The target was an HD domain-containing protein.

Target sequence: MPANIPSLPFEVETELERAIISDLDWLAGANWGEPRPGHPEGTIKSHIAEVLSNVDKYYLDNSYRESLRLIALVHDTFKHQVDESLPRSGENHHAMRARRFAERYLDHETDDAILEIIELHDEAYNSWQRGNRDGRWDKAEERATRLLSRLGDSLPLYLAFYQCDNETGDKDQSNLEWFREFVDSVRKEEK

Starting nanobody, numbered sequentially like the target: QVQLQESGGGLVQAGGSLRLSCAASRSISRANFLNWYRQPPGMQRELVATIALNDYANYADSVKGRFTISRDRARNTVYLQMNSLKPEDTGVYYCNAIVYSVNKKDPDDYWGQGTQVTVSS

The predicted pose of the binder on its target:
């Protein structure tokens, strides 16, 4: 029996959400974190609250709302499990760990979009960084193209989540703006 | 509607083993949790083991290392392998399935009728 319903800076709305926040692995991750540049809110649960606030700001009466809330609860909640002695890739990446956790609750056949977005939530940023940090905009677009191919029909939900996630803390929005422009350019060429 | 039927209970000496089965009348491959509970004589029902949709398993401290929960998706069956049984493991064992949906407020919650396990000293 889950015995610990913590004091959270947000409320849950469904029994599925309640089951997730009652999971001891989730609770450990939600309480993790320290204030720092880009994350003045500090803890993962505080970040989740900011993302959920943006979901209500932009998607209150939208069919995406329930999916966005689930992605928000899980996407960053497993950073505490990353082994700092290993590369942050594959099973050691927090997004993959978050996906594995979500698979306790979500089915591949009916919830694939949510699971994919949890796994891929940093990929647009990682793509932009190939250009912004490395000067390799050709590689940025190549990586973003692979992301679009994998997302398929899930791209609108991905964009919705990326906005809600990126408009938190004191983050710069250049990466989100770049990705939106890239998506527009690809759709324009496909027509 | 899902019907659950437990089997495999019985009388066993302390130190012995039993394997409980719970057969479902319909697919439970999408069940978020499949649980075994037990009710010892004169006591409240308590969670013993749980297996999540992705086969992640969790156990009550009193049974860790002795009990193993598993499932066979093709047969719509969940199992509880109980080893190194003790008299305090005596009770009625219940199978339970919980099914959540992203878009539904309340889960579906299904229970079996129970099977008696008696561990003699």
């Amino acid at each position: 029996m889950p015995a610990n319903i913590p004091s959270l800076p947000f409320e849950v709305e469904t029994e599925l959400e309640r089951a997730i926040i009652s999971d001891l692995d989730w609770l450990a991750g939600a309480n993790w974190g320290e204030p720092r540049p880009g994350h003045p809110e500090g803890t993962i649960k505080s970040h989740i609250a900011e993302v959920l606030s943006n979901v209500d700001k932009y998607y209150l009466d939208n069919s995406y709302r329930e999916s966005l809330r689930l992605i928000a609860l899980v996407h960053d909640t497993f950073k505490h499990q990353v082994d700092e002695s290993l590369p942050r890739s594959g099973e050691n990446h927090h997004a993959m760990r978050a996906r594995r956790f979500a698979e306790r609750y979500l089915d591949h056949e009916t919830d694939d979009a949510i699971l994919e977005i949890i796994e891929l939530h940093d990929e647009a940023y990682n793509s932009w960084q190939r250009g912004n940090r490395d000067g390799r905009w050709d590689k940025a677009e190549e990586r973003a193209t692979r992301l679009l191919s994998r997302l398929g029909d899930s791209l609108p939900l991905y964009l919705a989540f990326y906005q809600c996630d990126n408009e938190t803390g004191d983050k710069d929005q250049s990466n989100l703006e770049w990705f939106r422009e890239f998506v527009d350019s690809v759709r324009k060429e496909e027509k | 509607q899902v019907q659950l039927q437990e089997s495999g209970g019985g009388l066993v000496q302390a130190g012995g083993s039993l394997r409980l089965s719970c057969a479902a009348s319909r697919s439970i491959s999408r069940a978020n949790f499949l649980n075994w509970y037990r009710q010892p004589p004169g006591m409240q029902r308590e969670l013993v083991a749980t297996i999540a949709l992705n086969d992640y398993a969790n156990y009550a401290d009193s049974v860790k290392g002795r009990f193993t929960i598993s499932r066979d998706r093709a047969r719509n069956t969940v199992y509880l392998q109980m080893n190194s049984l003790k008299p305090e493991d005596t009770g009625v064992y219940y199978c339970n399935a919980i099914v959540y949906s992203v878009n539904k407020k309340d889960p579906d919650d299904y229970w079996g009728q129970g099977t008696q396990v008696t561990v003699s000293s």

All structures and binding effects here were predicted by computation, not measured in experiments.

## Design 1: p.Ala52Phe

Once p.Ala52Phe was in the sequence, predicted affinity was lower. Ala52, in the binder's CDR2, had rested against target Arg104. With the larger ring the complex could not be modelled reliably, so the cause remained uncertain. The starting sequence stayed the baseline.

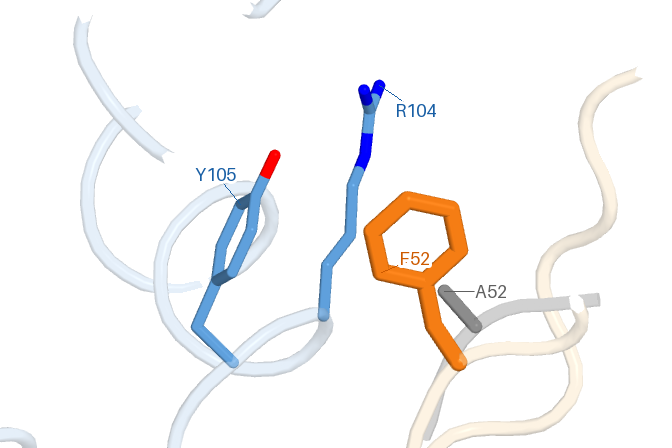
p.Ala52Phe beside target Arg104 and Tyr105, with the old side chain gray, the new one orange and target residues blue. Dashes in these pictures mark polar contacts in a single prediction; a bond that most other predictions lack is treated as absent in the text.

## Design 2: p.Ala52Phe + p.Tyr56His + p.Pro107Ala

For p.Ala52Phe + p.Tyr56His + p.Pro107Ala, the computed verdict was beneficial. Phe52 now lay against target Arg104 and Tyr105. Nearby, His56 kept tyrosine's contact with target Arg104 but lost its hydrogen bond to Asp25. In CDR3, Ala107 only grazed target Glu15, where proline had rested, while binder Phe33 gained contact with target Ala19.

The smaller His56 may have made room for Phe52, but no mutation could be credited individually. All three entered the baseline.

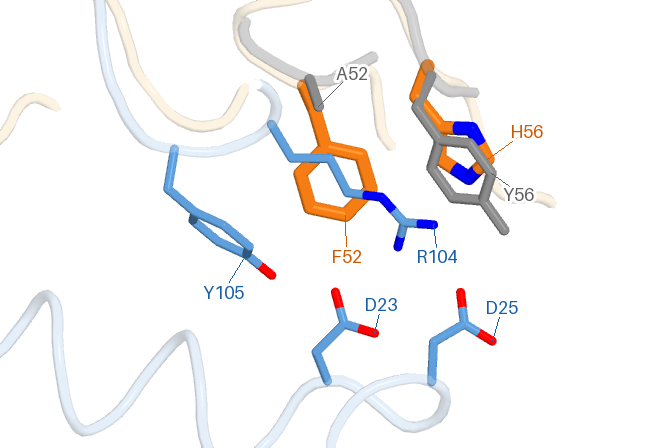
p.Ala52Phe and p.Tyr56His with target Asp23, Asp25, Arg104 and Tyr105.

## Design 3: p.Lys105Pro

Edited by p.Lys105Pro, the binder was predicted to bind about as strongly as the baseline. This CDR3 position lost its salt bridge to target Glu66 but kept its backbone hydrogen bond with Glu15, suggesting that the charge was dispensable. Lys105 was retained.

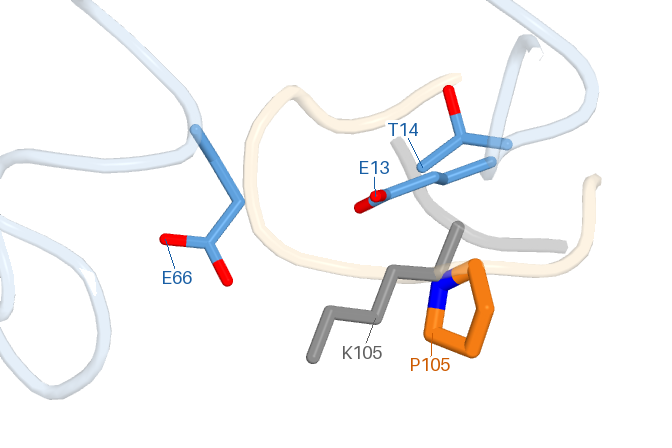
p.Lys105Pro with target Glu13, Thr14 and Glu66.

## Design 4: p.Phe52Trp

With p.Phe52Trp, the modelled binder held the target far more loosely. Phenylalanine had fitted against target Arg104 and Tyr105, whereas tryptophan yielded no trustworthy arrangement. Its double ring may have been too bulky, and Phe52 stayed.

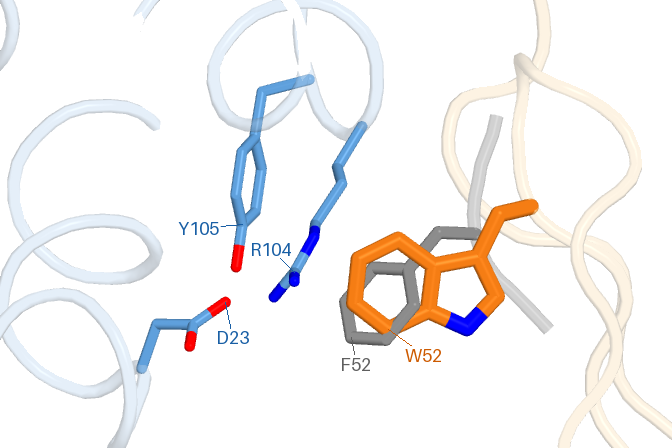
p.Phe52Trp with target Asp23, Arg104 and Tyr105.

## Design 5: p.Phe33Trp + p.Phe52Ile + p.Tyr100His

The takeaway for p.Phe33Trp + p.Phe52Ile + p.Tyr100His was that predicted binding deteriorated sharply. Three aromatic contacts changed together: CDR1's Phe33 had met target Ala19 and Tyr105, Phe52 target Arg104 and Tyr105, and CDR3's Tyr100 target Glu15 and Leu16. The variant could not be placed confidently, and the loss could not be assigned to one mutation. None was kept.

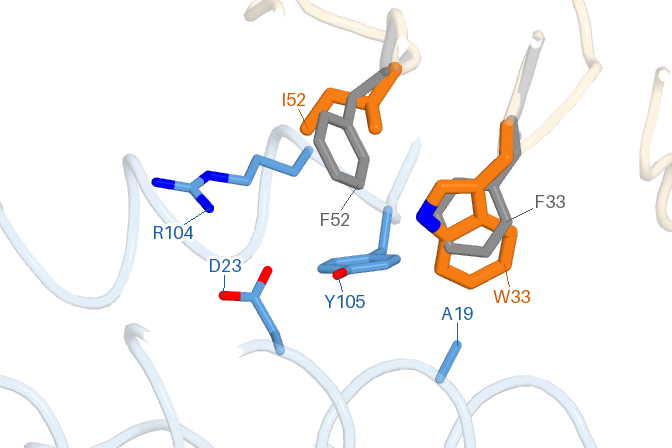
p.Phe33Trp and p.Phe52Ile, laid onto the earlier design's pose, with target Ala19, Asp23, Arg104 and Tyr105.

## Design 6: p.Arg30Tyr

Under p.Arg30Tyr, computed binding weakened relative to the baseline. Arg30, in CDR1, had formed salt bridges with target Asp107 and Glu109, while tyrosine found no lasting partner. This acidic loop apparently preferred a positive charge, and arginine remained.

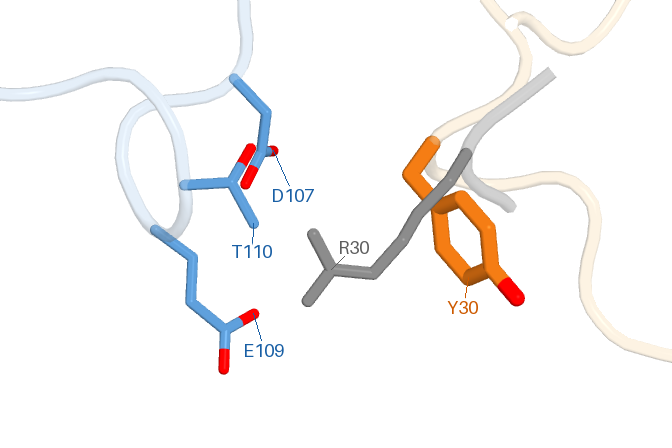
p.Arg30Tyr with target Asp107, Glu109 and Thr110.

## Design 7: p.Lys104Gln

With p.Lys104Gln in place, expected affinity was lower. The binder's CDR3 Lys104 had laid its hydrocarbon stem against target Leu16 and paired its charge with Asp111. Glutamine, shorter and neutral, sustained neither contact, which probably explained the decline. The baseline was unchanged.

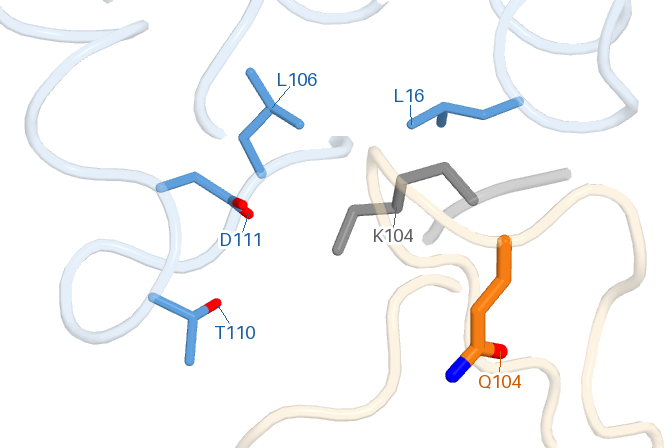
p.Lys104Gln with target Leu16, Leu106, Thr110 and Asp111.

## Design 8: p.Phe33Leu

The p.Phe33Leu variant was judged strongly beneficial to predicted binding. Leucine kept the contact with target Tyr105 and gave up the one with Ala19. The contacts alone did not explain so large a gain, though a smaller, flexible hydrophobic group may have let the surrounding loops settle more comfortably. Leu33 joined the baseline.

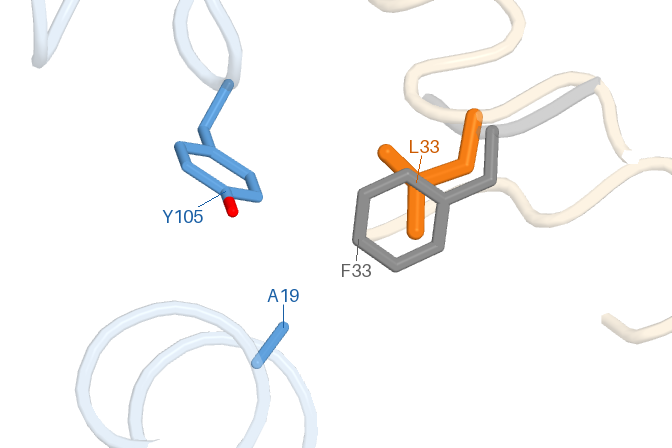
p.Phe33Leu with target Ala19 and Tyr105.

## Design 9: p.Asn54Gly

Carrying p.Asn54Gly, the binder was expected to bind much less strongly. Asn54, in CDR2, had nestled against target Glu103 and Arg104. Glycine offered only a backbone hydrogen bond to Glu103, which apparently could not replace the side chain's fit, and it may also have loosened the loop. Asn54 stayed.

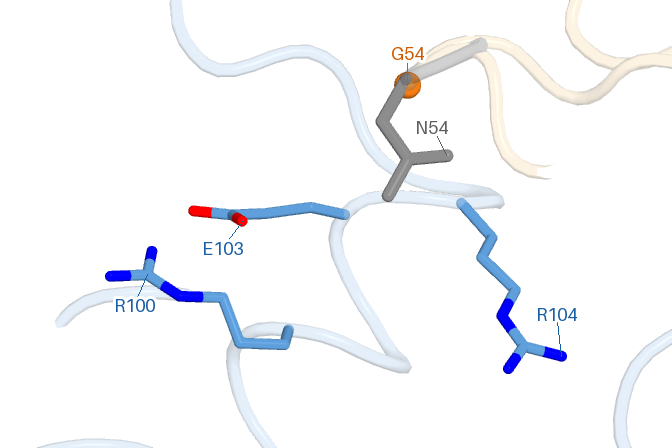
p.Asn54Gly with target Arg100, Glu103 and Arg104.

## Design 10: p.Phe52Trp

As for p.Phe52Trp, now alongside Leu33, the predicted grip was again far looser. This time tryptophan preserved the contacts with target Arg104 and Tyr105 and added a hydrogen bond to Tyr105, which binder Tyr100 also came to touch. The added contacts did not account for the result, but losses in both backgrounds suggested an oversized ring. Phe52 was retained.

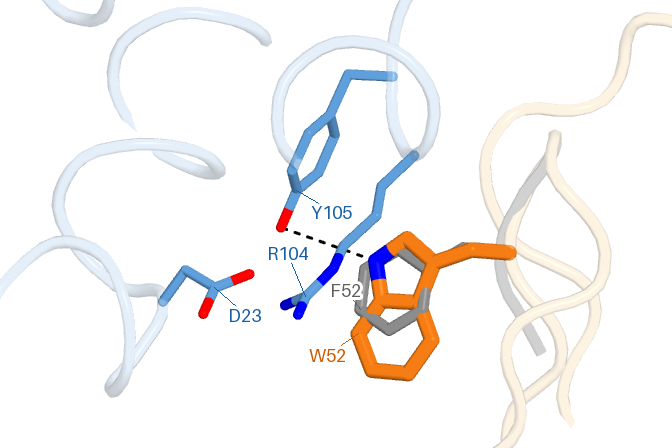
p.Phe52Trp with target Asp23, Arg104 and Tyr105.

## Design 11: p.Asn54Ser + p.Lys104Phe + p.Lys105Arg

The upshot of p.Asn54Ser + p.Lys104Phe + p.Lys105Arg was poorer modelled binding. Ser54 touched target Glu103 and hydrogen-bonded to its backbone, but lost Arg104. Binder Lys104 had by now only skimmed target Thr14, whereas Phe104 reached Leu16, Leu70 and Leu106 and made backbone bonds with Glu15 and Leu16. Binder Arg105 traded the backbone bond with target Glu15 for a salt bridge to Glu66, close to the like-charged Arg65.

Elsewhere, binder Tyr100 lost target Ala19, and binder Val102 lost target Glu66 and Leu70. These losses may have outweighed the gains, though no single mutation could be blamed. The baseline stood.

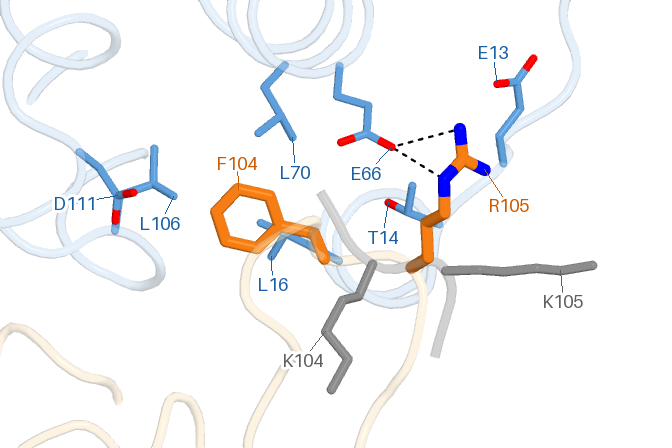
p.Lys104Phe and p.Lys105Arg with target Glu13, Thr14, Leu16, Glu66, Leu70, Leu106 and Asp111.

## Design 12: p.Tyr100Leu

Following p.Tyr100Leu, predicted binding improved over the baseline. Leucine still covered target Glu15 and Leu16, though no longer Ala19, and binder Asp106 no longer sat near the like-charged target Glu15. A compact hydrophobic fit and reduced repulsion could both have helped. Leu100 was carried forward.

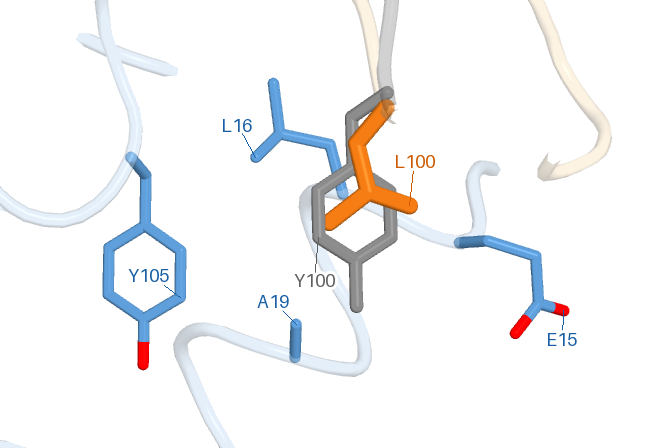
p.Tyr100Leu with target Glu15, Leu16, Ala19 and Tyr105.

## Design 13: p.Ser101Trp

After p.Ser101Trp was introduced, computed affinity was essentially unchanged. Both residues merely brushed target Leu16, so the extra bulk in CDR3 seemed to go unused. Binder Asn54 gained a hydrogen bond to the backbone of target Arg100, while binder Arg30 lost its salt bridge to target Asp107. Serine was kept.

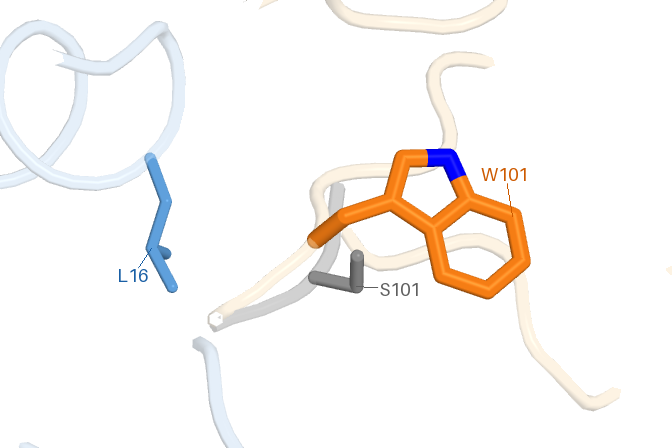
p.Ser101Trp with target Leu16.

## Design 14: p.Val102Lys

For p.Val102Lys, the predicted effect was severely detrimental. Valine, in CDR3, had sat against target Glu66 and Ile114, but lysine made no stable contact despite the acidic neighbor. Binder Lys104 engaged target Leu16 and Asp111 without making up the loss. The site seemed to need a small nonpolar group, and Val102 remained.

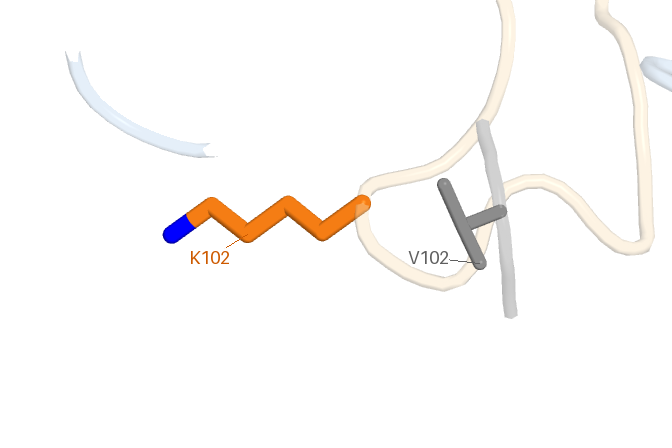
p.Val102Lys, with the old binder laid onto the new pose and no target residue close enough to draw.

## Design 15: p.Asn54Leu

Altered by p.Asn54Leu, the binder was predicted to bind much less strongly. Asparagine's fit against target Glu103 and Arg104 gave way to a complex too uncertain to interpret. Since both glycine and the similarly sized leucine fared badly, the polar amide probably mattered. Asn54 was retained.

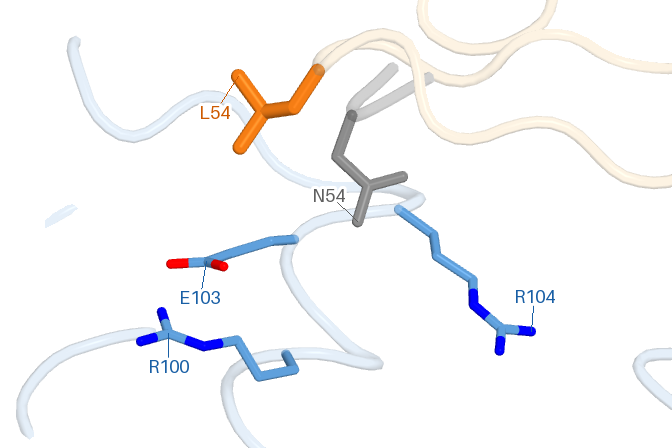
p.Asn54Leu with target Arg100, Glu103 and Arg104.

## What the predictions favored

Design 12 was the best overall, carrying p.Phe33Leu + p.Ala52Phe + p.Tyr56His + p.Tyr100Leu + p.Pro107Ala. It had a confidently modelled interface and far better predicted binding than the start.

Final sequence: QVQLQESGGGLVQAGGSLRLSCAASRSISRANLLNWYRQPPGMQRELVATIFLNDHANYADSVKGRFTISRDRARNTVYLQMNSLKPEDTGVYYCNAIVLSVNKKDADDYWGQGTQVTVSS

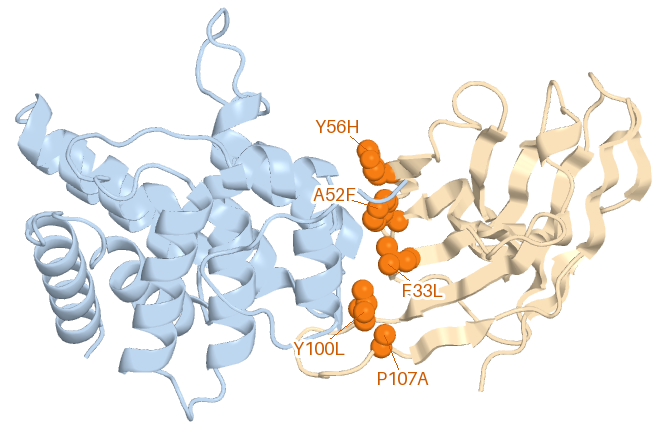
The final complex, with the target pale blue, the binder pale orange and side chains that differ from the start as orange spheres.

Against the target's stretch from Glu103 to Asp107, the predictions favored an aromatic Phe52, accompanied by His56 and Ala107, a polar Asn54 and a positive Arg30 on the binder. Binder Asn32 and Leu53 hydrogen-bonded to this stretch's backbone but were never varied. Leucine outperformed phenylalanine at binder position 33, although it made no firm target contact in the final model.

On CDR3, the predictions favored compact hydrophobic residues: Leu100 against target Glu15 and Leu16, and Val102 against Glu66 and Ile114. Binder position 104 preferred lysine to glutamine, while 101 tolerated tryptophan and 105 proline. The changes to avoid were tryptophan at 52, glycine or leucine at 54, lysine at 102 and tyrosine at 30. Throughout, fit appeared to matter more than added bulk or extra contacts.